Researcher: The surface this binder covers belongs to FliS, the flagellar secretion chaperone. It is mostly helical, with loops at its edges, and mixes greasy patches with charged and polar residues. The target, possibly one domain of the protein, is: MRGSLQAYKKVSVDSQLSAASPHKIVQMLMAGAIERLIQGKAAMQQGNIPVKGERLGKALDIIISLRSCLSMEDGGDIAKNLDQLYDFMVNQITQANHKNDPQMLDDVIEIIREIKSAWDQIPPEYHNLTAAEVGI
The 80-residue minibinder starts as: MSEESEDDKKEKQRKELREYLNDPESRKQLMILQGNPQEKLAERIRKMLNGPEKESLSEEEIKEYREFVESYDQKQKEAQ

Here is the predicted structure of the unmutated complex.
Amino acid sequence: MRGSLQAYKKVSVDSQLSAASPHKIVQMLMAGAIERLIQGKAAMQQGNIPVKGERLGKALDIIISLRSCLSMEDGGDIAKNLDQLYDFMVNQITQANHKNDPQMLDDVIEIIREIKSAWDQIPPEYHNLTAAEVGI
Amino acid sequence: MSEESEDDKKEKQRKELREYLNDPESRKQLMILQGNPQEKLAERIRKMLNGPEKESLSEEEIKEYREFVESYDQKQKEAQ
């Protein structure tokens, strides 16, 4: 909960984010997570433990926030699959940090990039869509 | 031990997600499925401000959280 607001603040300027569509907000969170994972991996490879911890911690906060936003009531099997992938990413980041293993971060970066790529391709007419409008 | 089944499960989940994400109708559903982080955050902040967790917040945190919720609520009114 506190981590969710911190993640929100870390990836945006408040005025821009308060005007942004739901789609844009998620897009910025995903981009922020990817950026921080890449920076954390680089810090890990450089032996910079404080920067690694700070970057991976922020990426973790973002991914937990994205996971907590999932509509499990409406989504059936796809929601379960996405929830499990976010869970895997959380565990992988935690293990990569503990084991100081940069290759474990590569798996996470690949997954979140795939999700973000699809997110970027959602047509603009859906960027403000709500569950009520879809009838789920 | 979940050696082989974990790798197979992970790869199957990835393939299913990729197939889902490549379908234009599924992308519409993904928009709803992933949800609205602003709305979810506003809901959690309201719960925190109206519950026992408020006692663990500083005065500045309470102000920041209240301002976020009020800004979000105003934005929702303007969208109507």

Modeller: Both the structures and the binding outcomes here are computed, not measured, and any of them may be mistaken. The starting binder has no dependable placement on FliS.

Researcher: First round: K10M/Y20S/M31I, with 10 and 20 on the binder's helix 1 and 31 on helix 2. Would this likely compromise the hold on the target?

Modeller: Unlikely; the predicted hold stays about the same, so the parent sequence stands. Neither version is placed reliably enough to show what these side chains touch, so the contacts offer no reason.

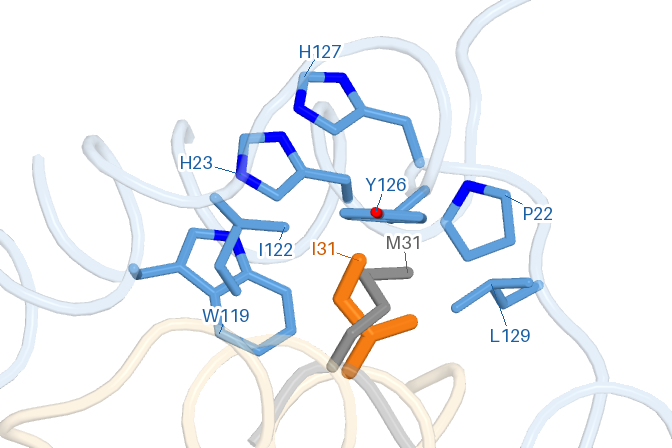
M31I on the binder, with the old side chain gray, the new one orange and target residues, including W119, I122 and Y126, blue. Dashes in these pictures mark polar contacts in a single prediction; some don't hold up in repeat predictions, and the text doesn't count them.

Researcher: Consider R14Y/Y20R/K28L, on helices 1 and 2. Does it raise, lower or preserve binding?

Modeller: It lowers it, by prediction, and is not kept. R14Y and K28L each remove a positive charge while Y20R adds one, but without a reliable placement the loss can't be assigned to any of them.

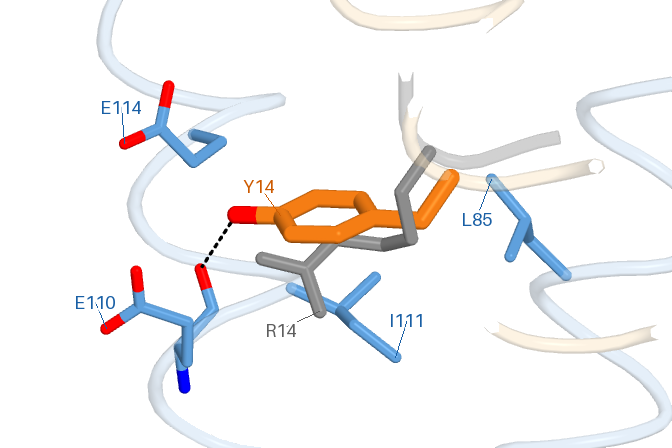
R14Y on the binder, near target residues L85, E110, I111 and E114.

Researcher: Comment on whether K75I, on the binder's last helix, favours or disfavours binding.

Modeller: It does neither, according to the prediction, and the parent sequence stays. A charged side chain becomes a greasy one, with no dependable contact before or after.

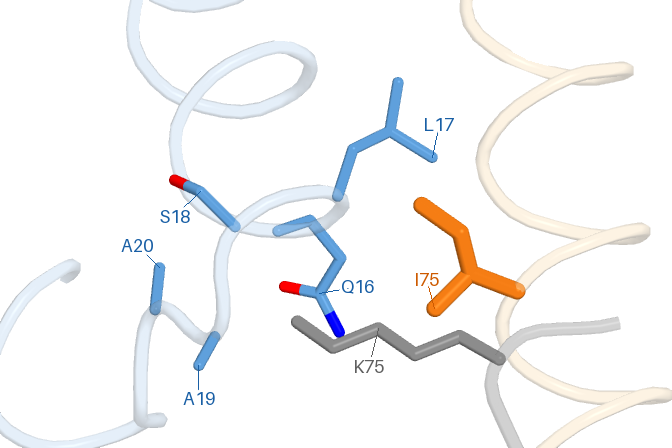
K75I on the binder, near target residues Q16 to A20.

Researcher: Thinking about I32L/P37F/R44L: helix 2, the loop after it, and helix 3. Worth it?

Modeller: Not for binding; no change is predicted, and the set is dropped. Contacts do appear: L32 meets the target's L129 and V134, F37 meets S71, and L44 meets S65 and C69. Why they bring no predicted gain is unclear.

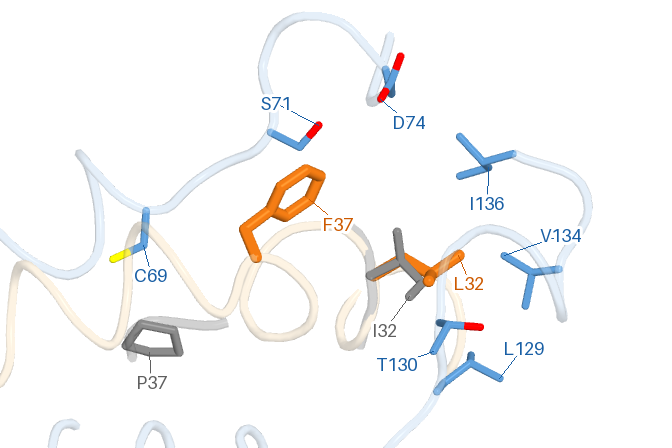
I32L and P37F on the binder, near target residues including S71, L129 and V134.

Researcher: Report the expected outcome of Q29E, a single substitution on helix 2.

Modeller: Likely improved relative to the parent sequence, so E29 is carried forward. The substitution adds a negative charge, yet E29 makes no lasting contact with the target, so the contacts don't explain the predicted gain.

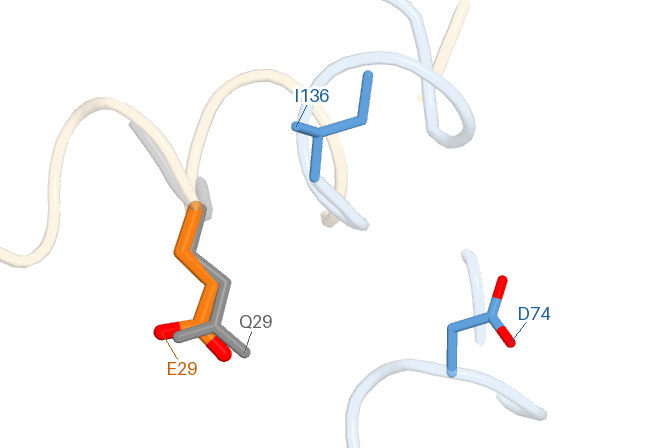
Q29E on the binder, near target residues D74 and I136.

Researcher: With E29 in place, take K10G/E16D on helix 1 and I45V on helix 3. Is it true that they would leave binding unaffected?

Modeller: No, binding is predicted to drop, and the set is rejected. In the parent sequence K10 lies against the target's F88, E16 lightly meets N81, and I45 rests on L5. With the substitutions, none of these is reliably placed. All three side chains get smaller, which may cost contact, but the blame can't be divided.

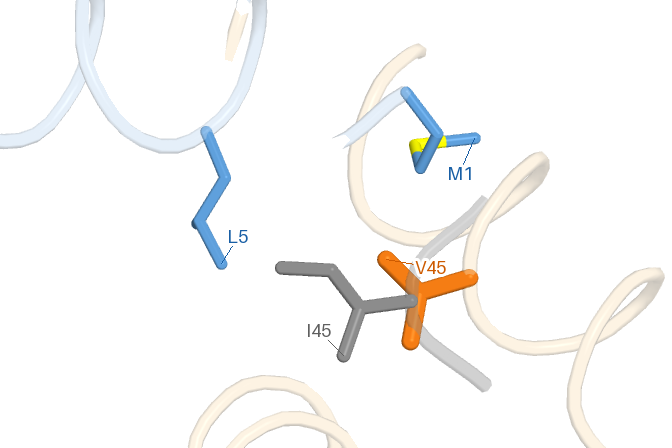
I45V on the binder, near target residues M1 and L5.

Researcher: Would Y20F/I32R/L57Q, on helix 1, helix 2 and a loop, likely compromise the hold?

Modeller: Yes, likely compromising it, so the parent sequence remains. There, Y20 touches the target's I78, L57 touches R2, and I32 sits among L129, T130, A131 and V134, with its backbone hydrogen-bonded to S71. The new version has no dependable placement. Putting a charge where I32 sat in largely greasy surroundings may contribute, though the round doesn't isolate it.

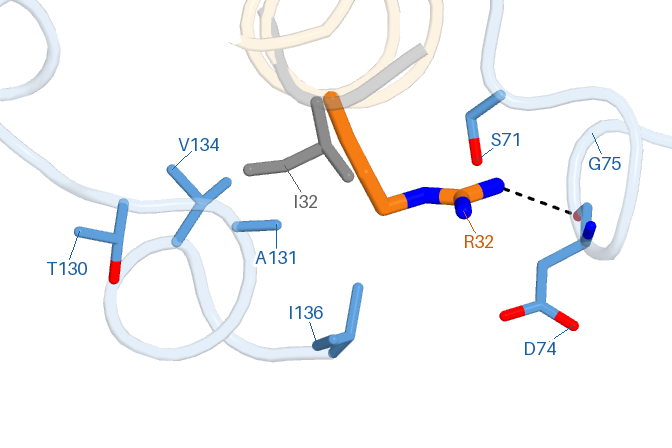
I32R on the binder, near target residues S71, T130, A131 and V134.

Researcher: Consider S56D, alone, on helix 4. Does it raise, lower or preserve binding?

Modeller: It preserves it, by prediction, and S56 stays. S56 hydrogen-bonds to the target's R2 through both backbone and side chain; D56 has no lasting contact. Meanwhile the binder's E61 forms a salt bridge with R2, and R44 loses a hydrogen bond to the backbone of S68. These changes may roughly offset one another.

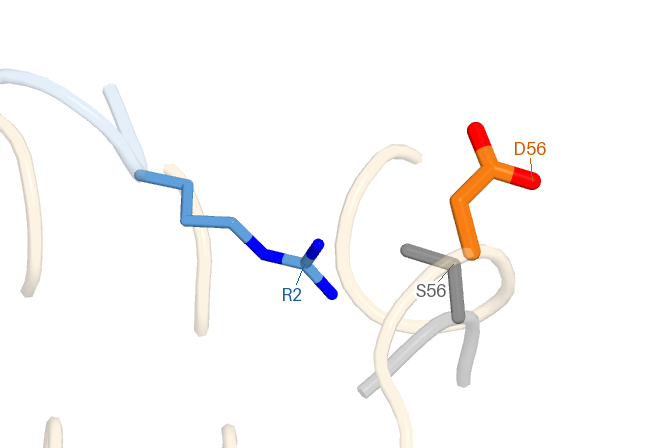
S56D on the binder, near target residue R2.

Researcher: Comment on whether Q13A/P37N/E53Q, on helix 1, the loop at 37 and helix 4, favours or disfavours binding.

Modeller: It favours binding, with a large predicted gain, and all three are carried forward. Q13 gives up a hydrogen bond to the target's Q84, while A13 rests on N81 and L85. P37 leaves a greasy group, I25, V26, L29 and C69, and N37 only grazes C69. Q53 gains a side-chain hydrogen bond to the backbone of K58.

The whole binder also shifts. K10 now pairs with D107 and R14 with E114, while L17 and L21 lose some greasy contacts. The new opposite-charge pairs may help, but no single substitution can take the credit.

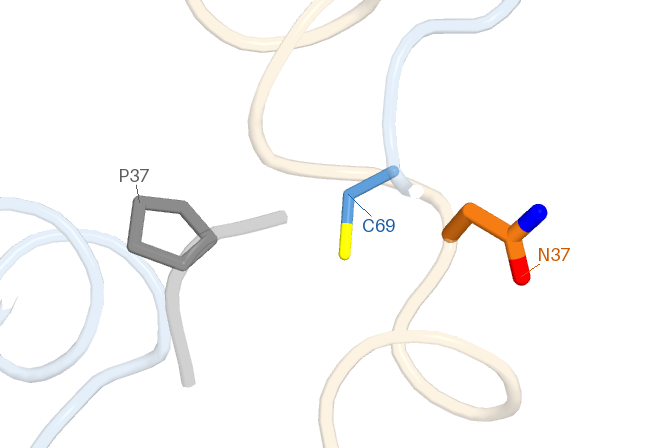
P37N on the binder, near target residue C69, with the old binder laid onto the new pose.

Researcher: From that new parent sequence, thinking about R14Y/K40P/R44K, on helices 1 and 3. Worth it?

Modeller: Probably not; binding is predicted to fall a long way, and the set is dropped. The parent's R14 pairs with the target's E110 and E114 and lies on L85 and I111. K40 covers S68 and C69, and R44 pairs with D61 and hydrogen-bonds to S65. The altered binder has no dependable placement. Losing R14's charge beside two acids may hurt, but proline, which tends to disrupt helices, arrives at 40 in the same round.

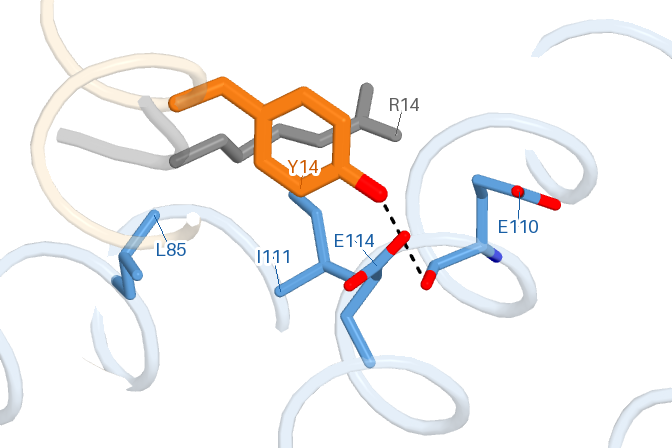
R14Y on the binder, near target residues L85, E110, I111 and E114.

Researcher: Report the expected outcome of S56G/L57M/Y65F, spanning helix 4, the next loop and helix 5.

Modeller: Likely comparable to the parent sequence, which is kept. G56 retains the backbone hydrogen bond to the target's R36 but loses the side-chain one. M57, like L57, only brushes R36. F65 covers the same I25, M28 and L29 as Y65, which suggests the ring matters there more than the hydroxyl.

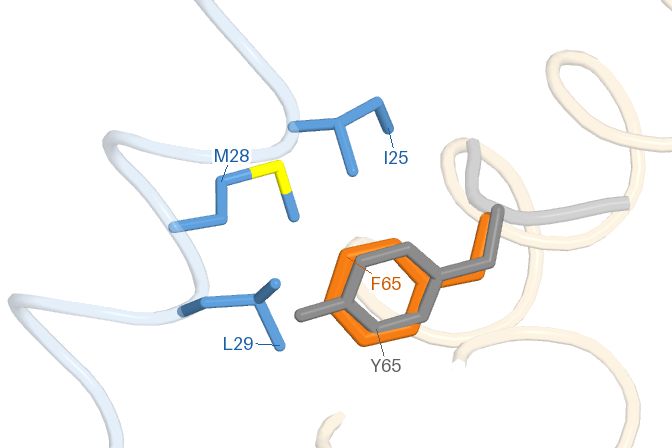
Y65F on the binder, near target residues I25, M28 and L29.

Researcher: Is it true that M31I/L33E on helix 2 and E61Q on helix 5 would leave binding unaffected?

Modeller: Yes, essentially unaffected, by prediction, and none is adopted. I31 keeps the target's H23, W119 and I122, gains L129, and loses P22 and Y126. E33 gives up L70 and I78 as packing partners, but its side chain hydrogen-bonds to the backbone of I78 and A79. Q61 still meets M28 and no longer sets a negative charge near E35. New polar contacts may make up for the lost greasy ones.

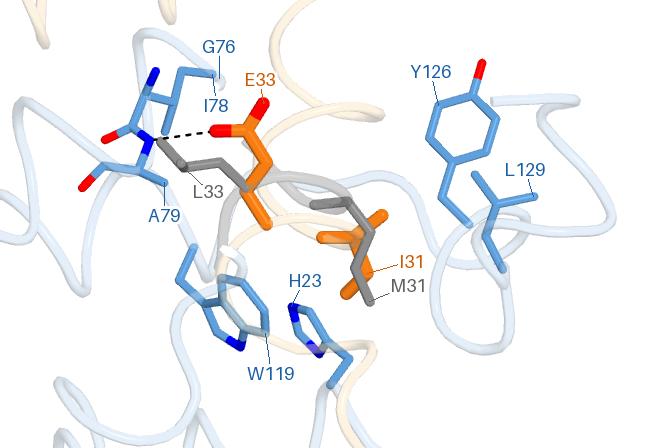
M31I and L33E on the binder, near target residues including I78, A79, W119 and L129.

Researcher: Would L21M/L41D/L57M, on helix 1, helix 3 and the loop at 57, likely compromise the hold?

Modeller: Yes, and by a wide margin in the prediction, so the parent sequence stays. L41 sits among the target's P22, I25, V26 and C69; D41 keeps none of them and hydrogen-bonds to S65 instead. M21 still meets A118, and L57 had only a faint contact to lose. The binder shifts as well. A charge in L41's greasy pocket is the likeliest cause, though it was not tried alone.

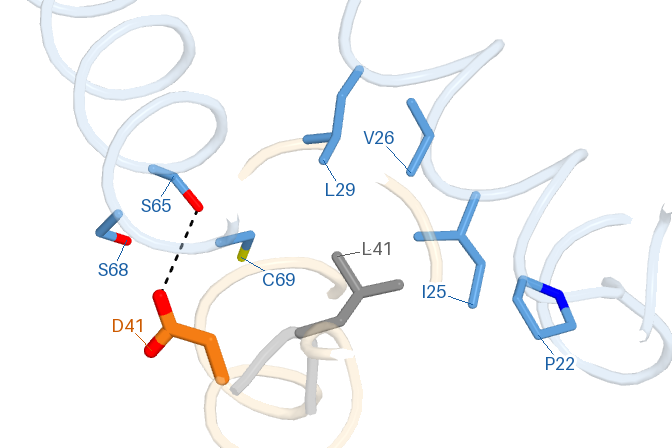
L41D on the binder, near target residues including P22, I25, V26, S65 and C69.

Researcher: Consider Y20R on helix 1, M31R on helix 2 and S56D on helix 4. Do they raise, lower or preserve binding?

Modeller: They raise it, by prediction, and all three are carried forward. R20 keeps Y20's contact with the target's I78 and adds a salt bridge to D77. R31 gives up P22 and H23, stays against W119, I122 and Y126, reaches L129, and hydrogen-bonds through its side chain to the backbone of Y126 and H127. D56 trades its bonds to R36 for salt bridges with R55 and K58, despite E54 nearby. The added charge pairs may explain the gain, but the credit is shared.

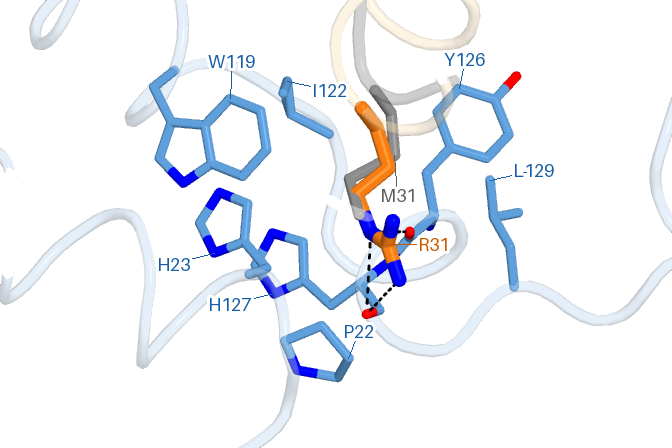
M31R on the binder, near target residues including W119, I122, Y126 and H127.

Researcher: Comment on whether R20K, alone, favours or disfavours binding.

Modeller: It does neither, by prediction, so R20 stays. K20 still touches the target's I78 but loses the salt bridge to D77. Both side chains are positively charged, which may be why the swap matters little.

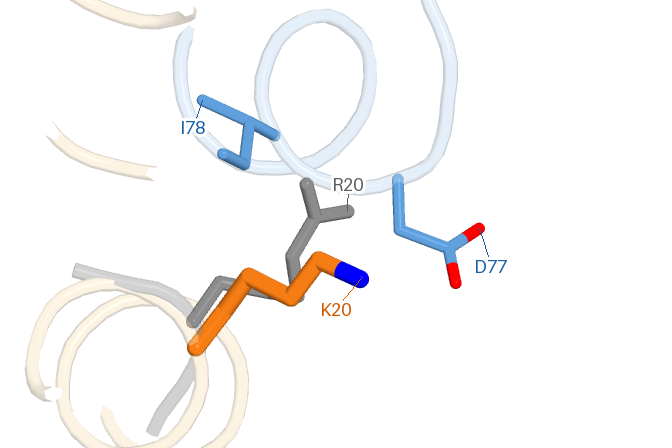
R20K on the binder, near target residues D77 and I78.

Researcher: Thinking about E3G near the start of the chain, R14Y on helix 1 and R44E on helix 3. Worth it?

Modeller: Probably not; binding is predicted to fall, and the parent sequence stands. Y14 still meets the target's L85, I111 and E114, with a hydrogen bond to E114, but R14's salt bridges to E110 and E114 are gone. E44 remains near S65 and C69 and hydrogen-bonds to S65 and S68. Residue 3 has no lasting contact either way. Lost positive charge at 14 may matter, but R44E removes one too.

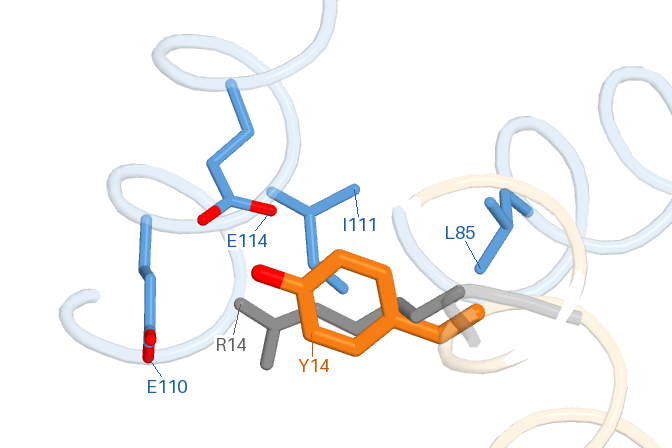
R14Y on the binder, near target residues L85, E110, I111 and E114.

Researcher: Which sequence is best overall, then?

Modeller: The one carrying Q29E, Q13A/P37N/E53Q and Y20R/M31R/S56D, predicted to bind far better than the start and now confidently placed: MSEESEDDKKEKARKELRERLNDPESRKELRILQGNNQEKLAERIRKMLNGPQKEDLSEEEIKEYREFVESYDQKQKEAQ

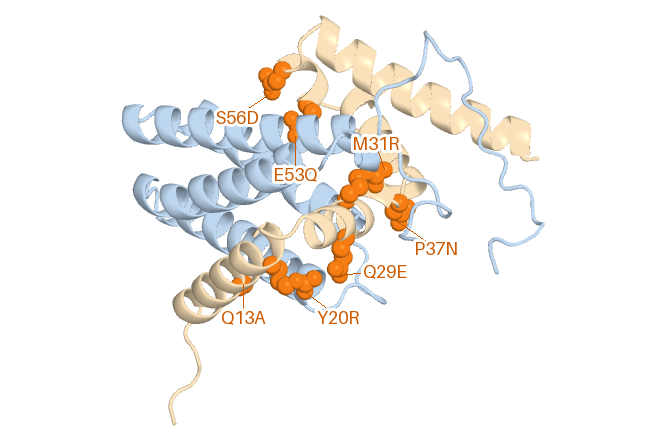
The whole final complex, with the target pale blue, the binder pale orange and the side chains that differ from the start as orange spheres.

Researcher: What does this target want from a binder?

Modeller: The predictions favor positive charge along helix 1, where K10, R14, R18 and R20 face the target's D107, E110, E114 and D77. At 20, lysine serves about as well as arginine. R14Y appears only in sets predicted to do worse, never alone, so keeping R14 is prudent rather than proven.

Helix 3 needs a greasy residue at 41, against P22, I25, V26 and C69; a charge there is the clearest thing to avoid, with the caveat that L41D had company. On helix 5, an aromatic ring at 65 suits I25, M28 and L29, with or without its hydroxyl.

Position 31 is more tolerant: methionine and isoleucine look equivalent, and arginine belongs to a favored set, perhaps because it combines packing with hydrogen bonds. Position 56 also tolerates change, and aspartate there can pair with R55 and K58. At 32, leucine is tolerated, while arginine appears in a set predicted to do worse. Finally, E29 is favored without a contact to explain it, so that preference is best kept as an observation, not a rule.